A phenylalanine on the face of a β-sheet, flanked by methionine and leucine, marks this site on a polyubiquitin-like protein from jawed vertebrates (Gnathostomata). Against it lies a 66-residue minibinder with two helices. All structures and binding outcomes here come from computation, not from measurement.

Target: MILQVKFMTGDIVPLEINPSIQVSALKTLIYEKTKVPVYQQRLVIQNGNTQELKDNKRLSDYCVSPSNTVMLIVKNEERMQIFLQNDKGKLSTYDVRPSQSVEEFKAQVQRQERVPVNQQRLMYEGKQLEDGRLLADYNIQPESTIFLLLRLRGGSL

Starting binder: SSFFSGLSEEEKEKYFRLYQRFFFEQQKKFRKKFKNLDSKERRKKYKEYIQETFKEFISYIKEEEQ

Predicted structure:
Amino acid sequence: MILQVKFMTGDIVPLEINPSIQVSALKTLIYEKTKVPVYQQRLVIQNGNTQELKDNKRLSDYCVSPSNTVMLIVKNEERMQIFLQNDKGKLSTYDVRPSQSVEEFKAQVQRQERVPVNQQRLMYEGKQLEDGRLLADYNIQPESTIFLLLRLRGGSL
Amino acid sequence: SSFFSGLSEEEKEKYFRLYQRFFFEQQKKFRKKFKNLDSKERRKKYKEYIQETFKEFISYIKEEEQ
């Protein structure tokens, strides 16, 4: 089907999709087409009543006909607080933006923990945070905990 | 000094995986125990709780390695 993605400005972006698509996957396709990051997307339909599309549902779980239109509301990016537990077990608070790069976060960690970036191994939910990615790419939530492990000779101090 | 500083990379990976399971269970217990606190007080208690959780894990591992 051709889904009409309507911005609050009134602009419409057509998107060819399968009606059985999960809303989470639909948001990824909207990102690819519009460059609106997934975490800033709120999808709403208005069929007499306003309904928000839930990530764990399919588009077919909602009645989008006859207009085949979803409203895209672009949320402002908000800062969030997360924790980092260092290799001594100490928990520290970091103020971050989801759009922040892993490189930028590692620089914050170097300043606060006094651990050189090249000795940092940052772990979240079994994944290592890699340069070239955003924090948002790891689905890091407010008040999540990231773990700092040290590489090479970094454990002696 | 850190418990992890004296470990091989393989040992660090092993104990980190064990700690992750332990951490998630303690985080669930914390959320149940303190679900009614406001966010500022909950954050302060969370730091204390999780730091104590780490110490308990390290003590447990040291006893198992003797």
């Amino acid at each position: 089907m051709i889904l009409q993605v309507k911005f609050m400005t009134g602009d419409i972006v057509p998107l060819e999709i399968n009606p059985s698509i999960q809303v989470s996957a639909l948001k990824t396709l909207i990102y690819e087409k519009t460059k609106v990051p997934v975490y800033q997307q709120r999808l709403v339909i208005q069929n007499g009543n306003t309904q928000e599309l839930k990530d764990n549902k399919r588009l077919s779980d909602y009645c989008v006909s006859p207009s085949n239109t979803v409203m895209l509301i672009v949320k402002n990016e908000e800062r969030m607080q997360i924790f980092l537990q260092n290799d001594k077990g100490k928990l520290s608070t970091y103020d971050v933006r989801p759009s922040q790069s892993v490189e930028e976060f590692k620089a914050q960690v170097q300043r606060q923990e006094r651990v050189p970036v090249n000795q940092q191994r940052l772990m979240y939910e079994g994944k290592q945070l890699e340069d070239g990615r955003l924090l948002a790419d790891y689905n890091i939530q407010p008040e999540s905990t990231i773990f700092l492990l040290l590489r090479l000779r970094g454990g002696s101090l | 000094s850190s418990f992890f500083s004296g470990l091989s990379e393989e040992e660090k990976e092993k104990y980190f995986r064990l700690y992750q399971r332990f951490f998630f269970e303690q985080q669930k217990k914390f959320r149940k125990k303190f679900k009614n606190l406001d966010s500022k007080e909950r954050r302060k208690k969370y730091k204390e709780y999780i730091q104590e959780t780490f110490k308990e894990f390290i003590s447990y591992i040291k006893e198992e390695e003797q």

That phenylalanine is the target's Phe147, and binder helix 1 lies across it, while helix 2 covers the target's Phe83 and Leu91. Substitutions are always in the binder, and residues numbered above 66 are always the target's. Each mutant is built on the template, the best design so far, beginning with the starting binder.

## Ser5His + Lys47Arg

Q: Ser5, in the binder's opening loop, makes no lasting contact. Lys47, on helix 2, rests against target Phe83 and Leu91 and hydrogen-bonds to Thr93. Does binding survive Ser5His + Lys47Arg intact?

A: Yes, it is predicted to stay intact, and the template is unchanged. His5 finds no steady partner. Arg47 keeps Leu91 and Thr93, and exchanges the Phe83 contact for a hydrogen bond to the Leu91 backbone, apparently an even trade.

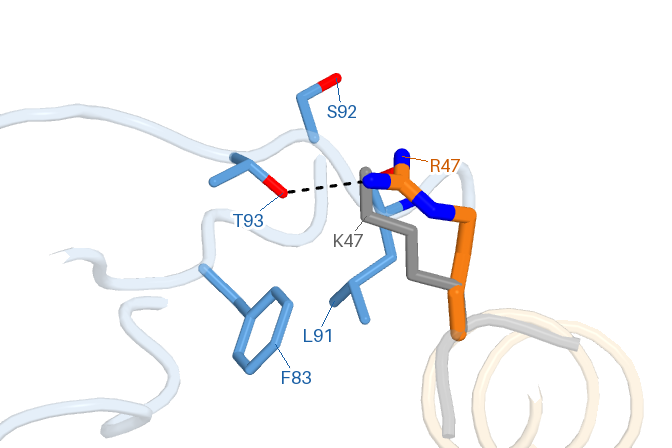
Lys47Arg, with the old side chain gray, the new one orange, and target Phe83, Leu91, Ser92 and Thr93 blue. Each close-up shows one of several predicted models, with close polar atoms joined by dashes; only those that persist from model to model count as bonds in the text.

## Gln51Met + Phe54Leu

Q: On helix 2, Gln51 touches target Lys90 and Leu91 and hydrogen-bonds to the Leu91 backbone, while Phe54 covers Gln85, Lys88 and Gly89. Will Gln51Met + Phe54Leu let the binder engage the target more strongly?

A: No, far less strongly, by prediction. The mutant cannot be placed reliably on the target. Methionine lacks the hydrogen-bonding amide and leucine the broad ring, so either loss could be responsible.

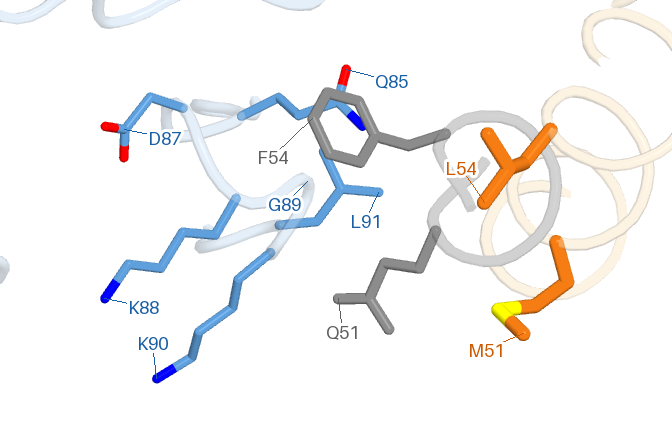
Gln51Met + Phe54Leu beside target Gln85, Lys88, Gly89, Lys90 and Leu91.

## Arg17Leu

Q: Arg17, on helix 1, has no regular partner on the target. Should we expect Arg17Leu to boost binding?

A: No, expect no real change, and the template stays. Leu17 is equally uninvolved. In the binder's loop, Ser2 now meets target Lys88 and Phe4 meets Asp87, without evident benefit.

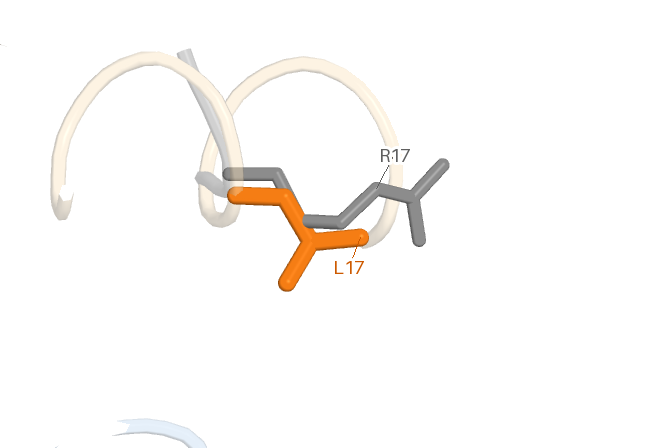
Arg17Leu, with no target residue near enough to draw.

## Arg42Met + Tyr46Phe

Q: On helix 2, Arg42 grazes target Glu143, and Tyr46 lies against Phe83 and Leu91 while hydrogen-bonding to Thr145. How does Arg42Met + Tyr46Phe stack up against the template?

A: Behind it in predicted binding, and with no trustworthy structure to inspect. A positive charge and a hydroxyl disappear together, so we cannot conclude that either one is needed.

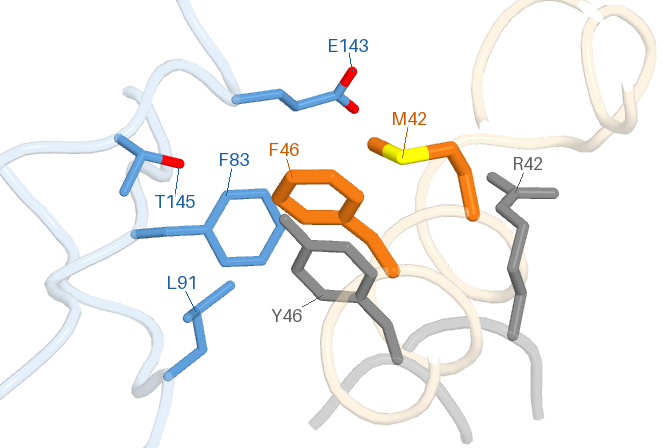
Arg42Met + Tyr46Phe near target Phe83, Leu91, Glu143 and Thr145.

## Phe16Arg + Phe23Ser

Q: On helix 1, Phe16 sits on target Met123, Phe147 and Leu149, and Phe23 on Thr145 and Phe147. Compare Phe16Arg + Phe23Ser with the template: which binds more tightly?

A: The template does, by a wide computed margin. No dependable bound arrangement emerges for the mutant. A charge pressed onto a hydrophobic patch is probably costly, and serine fills little of a ring's space, but the two effects cannot be separated.

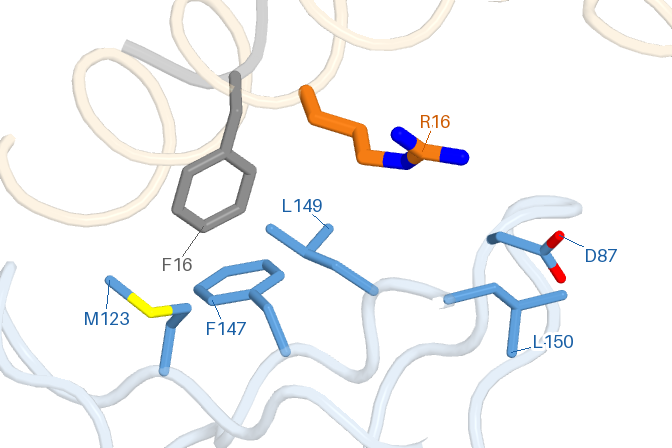
Phe16Arg among target Met123, Phe147 and Leu149.

## Arg43His + Gln51Asn

Q: Arg43, on helix 2, forms a salt bridge with target Glu143, hydrogen-bonds to Gln81 and touches Phe83. Gln51 leans on Lys90 and Leu91, bonding to the latter's backbone. Does binding survive Arg43His + Gln51Asn intact?

A: No, it is predicted to weaken. His43 reaches the same partners, but offers Glu143 a hydrogen bond, and the salt bridge passes to binder Arg42. Asn51 retains the backbone bond and loses the packing. Shorter reach at either position may explain the decline.

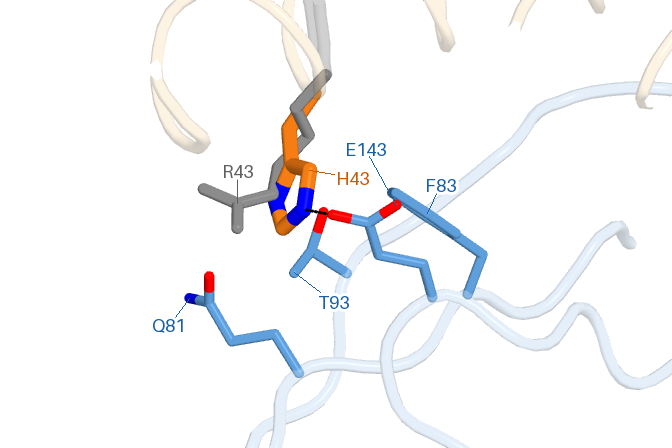
Arg43His with target Gln81, Phe83, Thr93 and Glu143.

## Ser2Asp + Phe23Ser

Q: Ser2, in the loop, hydrogen-bonds to the side chain and backbone of target Asp87, and Phe23 covers Thr145 and Phe147. Will Ser2Asp + Phe23Ser let the binder engage more strongly?

A: No, the modelled binding is weaker. Asp2 only brushes Lys88, and Ser23 loses steady contact. Elsewhere, binder Phe4 picks up Asp87 and Leu149, and Gln20 bonds to the Gly126 backbone. These gains seem too small to offset the missing ring, repulsion between Asp2 and Asp87, or both.

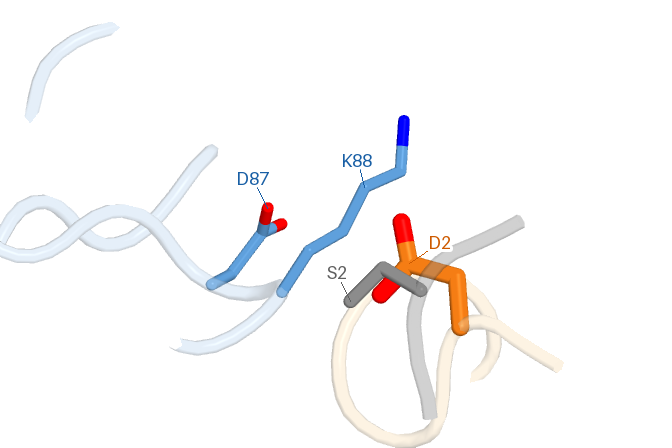
Ser2Asp next to target Asp87 and Lys88.

## Phe16Tyr

Q: Phe16 presses its ring from helix 1 against target Met123, Phe147 and Leu149. Should we expect Phe16Tyr to boost binding?

A: Yes, a boost is predicted, and this mutant becomes the template. Tyr16 preserves the packing and adds a hydrogen bond to the backbone of target Gly126. The likely advantage is a hydroxyl that finds a polar partner at the rim of the hydrophobic patch. Binder Phe4 also settles onto Phe147 and Leu149, and Ser2 onto Lys88, while Phe23 leaves Phe147.

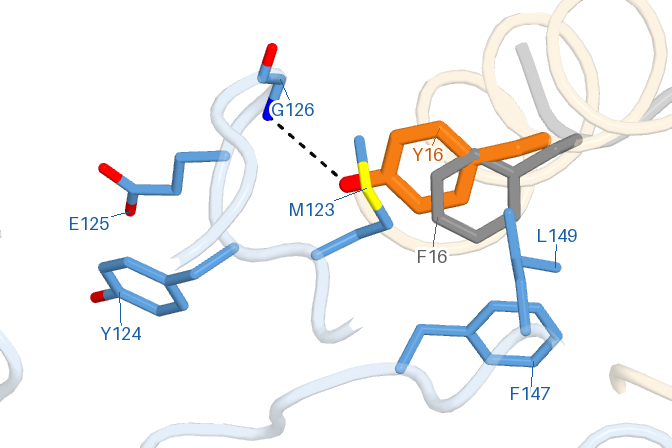
Phe16Tyr with target Met123, Gly126, Phe147 and Leu149.

## Arg43Phe

Q: In the new template, Arg43 hydrogen-bonds to target Gln81 and pairs with Glu143. How does Arg43Phe stack up?

A: Far behind in predicted binding, with no reliable placement on the target. Phenylalanine can supply neither the charge nor the hydrogen bond. Because it is the only substitution, we have good reason to infer that this position needs a polar side chain.

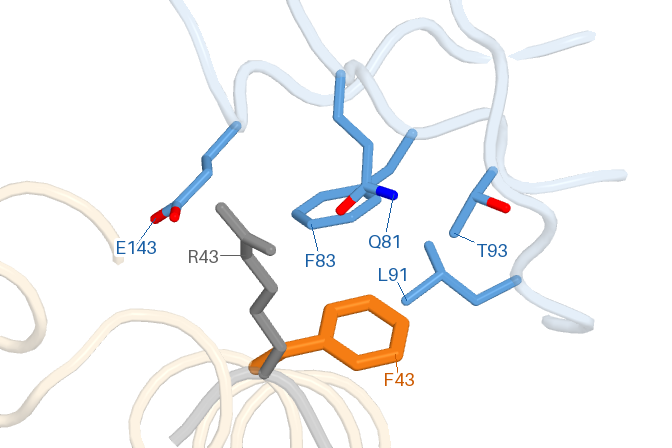
Arg43Phe facing target Gln81, Phe83 and Glu143.

## Phe4Leu + Phe23Asn

Q: Phe4, in the loop, now lies against target Asp87, Phe147 and Leu149, and Phe23 against Thr145. Which binds more tightly, Phe4Leu + Phe23Asn or the template?

A: The template, and the predicted gap is large. The mutant's position is too uncertain for us to read its contacts. Removing both rings plausibly strips away packing, though we cannot divide the cost between them.

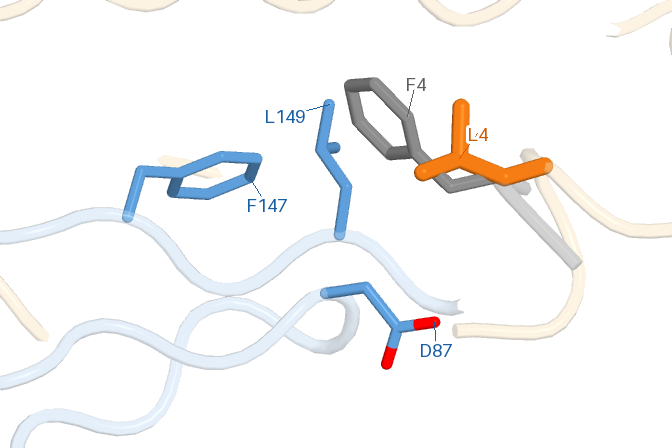
Phe4Leu, overlaid on the template's pose, with target Asp87, Phe147 and Leu149.

## Phe4Ala + Arg43Val

Q: Phe4 touches target Asp87, Phe147 and Leu149, while Arg43 holds Gln81 and Glu143. Does binding survive Phe4Ala + Arg43Val intact?

A: No, it is computed to weaken sharply, and no convincing complex results. Alanine offers little surface, and valine cannot form a salt bridge. Given Arg43Phe, losing the arginine might be enough, so this says little about Phe4 alone.

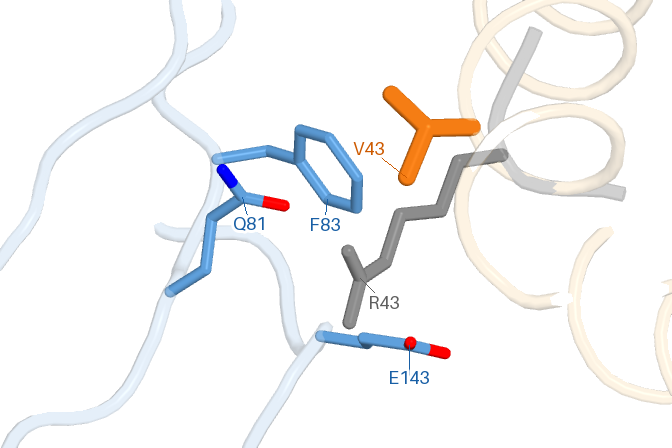
Arg43Val near target Gln81, Phe83 and Glu143.

## Tyr16Val

Q: Tyr16 covers target Met123, Phe147 and Leu149 and bonds to the Gly126 backbone. Will Tyr16Val let the binder engage more strongly?

A: No, less strongly, according to the prediction. Val16 still touches the hydrophobic patch but makes no bond to Gly126. Binder Gln20 also loses Glu125, and Lys47 loses Phe83. Hydrophobic character alone seems to do less here than a ring with a polar tip.

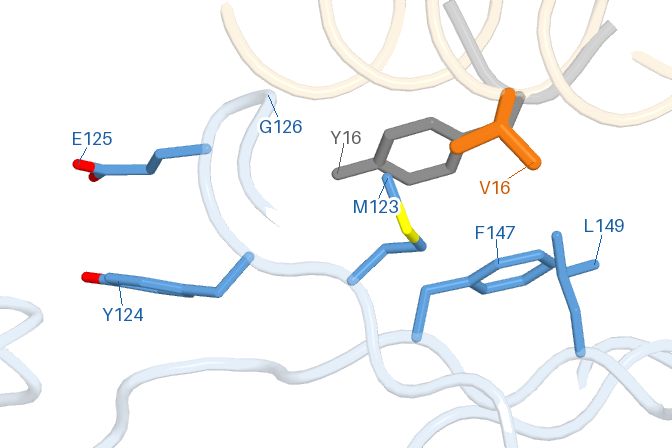
Tyr16Val with target Met123, Gly126, Phe147 and Leu149.

## Glu13Leu + Arg31Lys

Q: On helix 1, Glu13 forms a salt bridge with target Arg121, and Arg31 makes no persistent contact. Should we expect Glu13Leu + Arg31Lys to boost binding?

A: Yes, expect a boost, and both substitutions join the template. Leu13 just skims Arg121, Met123 and Leu149, Lys31 remains uninvolved, and binder Gln20 loses Glu125. These contacts do not readily explain the gain. Leucine may suit the edge of the hydrophobic patch, but neither substitution is tested alone.

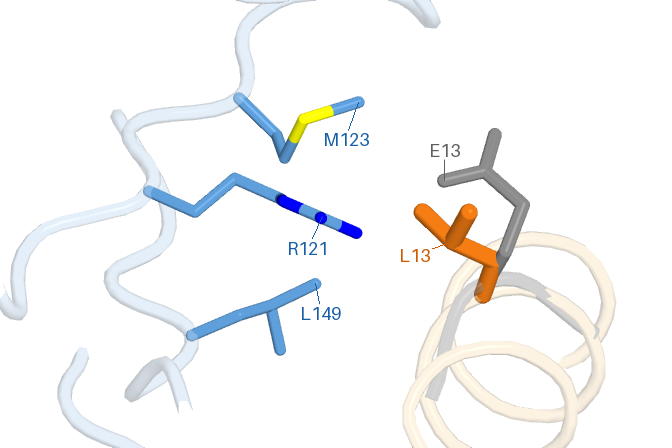
Glu13Leu beside target Arg121, Met123 and Leu149.

## Ser39Lys + Tyr46Leu

Q: On helix 2, Ser39 scarcely reaches target Glu143, while Tyr46 rests on Phe83 and Leu91 and bonds to Thr145. How does Ser39Lys + Tyr46Leu stack up against the template?

A: Ahead of it in predicted binding, so both are carried forward. Lys39 has no steady partner, and Leu46 fits against Phe83 and Glu143 without the Thr145 bond. Binder Ile50 gains Phe83 and Gln20 regains Glu125, while Ser2 loses its side-chain bond and packing with Asp87, and Gln51 leaves Lys90. A smaller residue may let the helix settle around Phe83, though the added charge could also contribute.

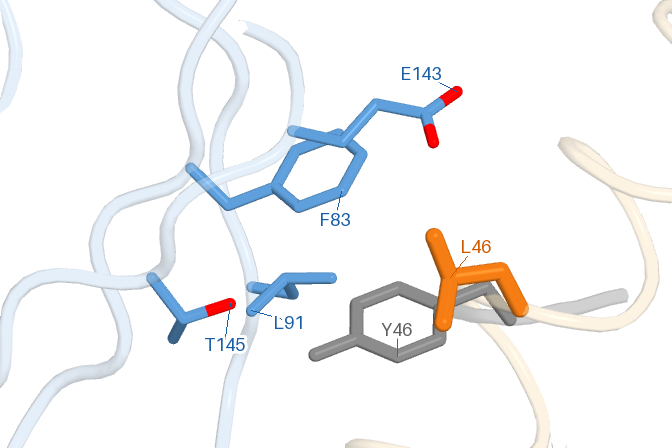
Tyr46Leu among target Phe83, Leu91, Glu143 and Thr145.

## Glu9Asp

Q: Glu9, on helix 1, forms a salt bridge with target Arg121, touches Leu152 and hydrogen-bonds to its backbone. Compare Glu9Asp with the template: which binds more tightly?

A: Neither; they look equivalent in the prediction, and Glu9 stays. Asp9 keeps its hold on Leu152 but drops the salt bridge, which suggests that the direct pairing with Arg121 adds little.

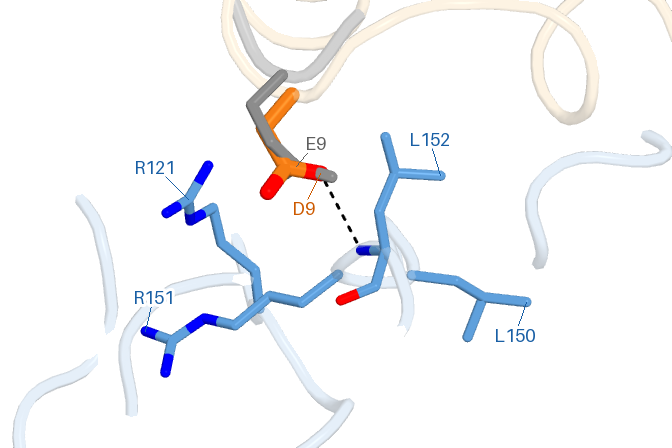
Glu9Asp with target Arg121, Arg151 and Leu152.

## Phe4Ile + Glu9Lys

Q: Phe4 lies on target Asp87, Phe147 and Leu149, and Glu9 links Arg121 and Leu152. Does binding survive Phe4Ile + Glu9Lys intact?

A: No, predicted binding falls steeply, and the bound geometry is uncertain. Lysine may be repelled by target Arg121 and Arg151, and isoleucine may be a poor stand-in for the ring. Either could account for the fall.

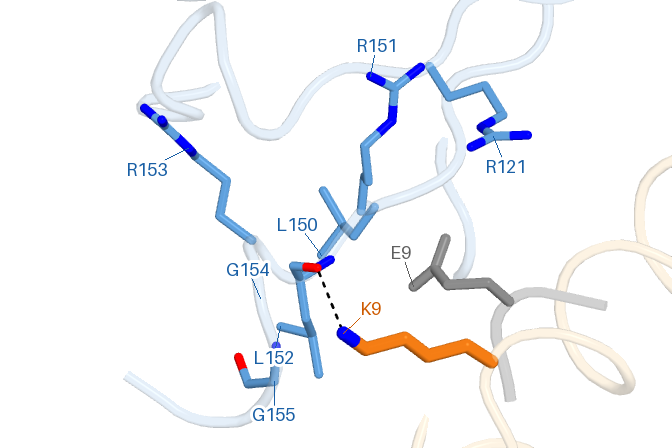
Glu9Lys near target Arg121 and the stretch from Leu150 to Gly155.

## Lys47Met

Q: Lys47 extends from helix 2 over target Phe83 and Leu91 to hydrogen-bond with Thr93. Will Lys47Met let the binder engage more strongly?

A: No, it is predicted to engage about as strongly, and Lys47 remains. Met47 keeps the packing without the hydrogen bond. Together with the earlier arginine, this suggests that a long side chain serves here, charged or not.

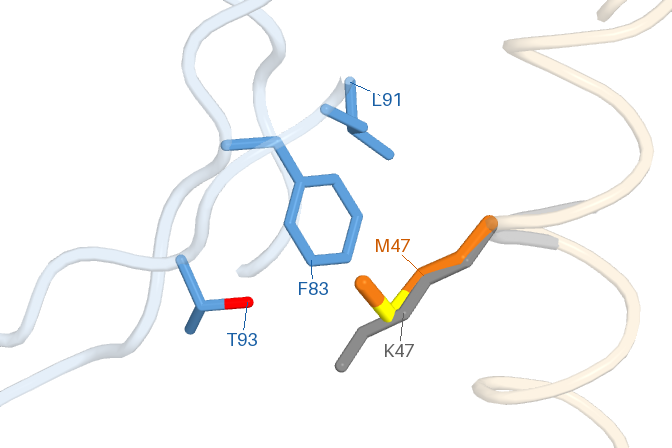
Lys47Met against target Phe83, Leu91 and Thr93.

## What the target wants

The best design carries Glu13Leu + Phe16Tyr + Arg31Lys + Ser39Lys + Tyr46Leu. It is predicted to bind far better than the starting binder, with a confidently modelled interface.

Final binder: SSFFSGLSEEEKLKYYRLYQRFFFEQQKKFKKKFKNLDKKERRKKLKEYIQETFKEFISYIKEEEQ

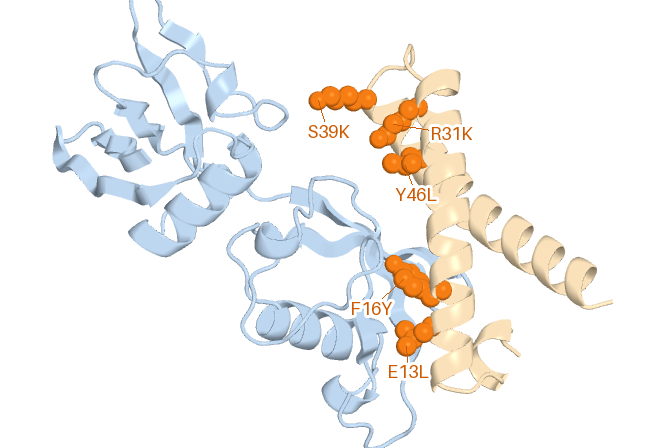
The final complex, with the target pale blue, the binder pale orange, and side chains that differ from the start as orange spheres.

Over target Met123, Phe147 and Leu149, the predictions favor an aromatic ring at binder position 16, preferably a tyrosine that reaches the Gly126 backbone. Binder Phe4, Tyr19, Phe23 and Phe54 extend this aromatic surface. Every mutant lacking Phe4, Phe23 or Phe54 fares worse, though each has a second substitution, and Tyr19 is untested.

On helix 2, the predictions favor arginine at position 43, facing target Gln81 and Glu143. Around target Phe83 and Leu91, the preferred design uses aliphatic packing from Leu46, Ile50 and a long side chain at 47, with Gln51 bonding to the backbone. Near target Arg121, either acid serves at position 9. Leucine is favored at 13 and 46, each with a companion substitution.

The predictions argue against a hydrophobic replacement for Arg43 or a small residue at 16 and, less certainly, against positive charge at 9 or 16 and an acid at 2. They do not ask that every polar contact be kept: those at 13, 46 and 47 can go without a net predicted loss.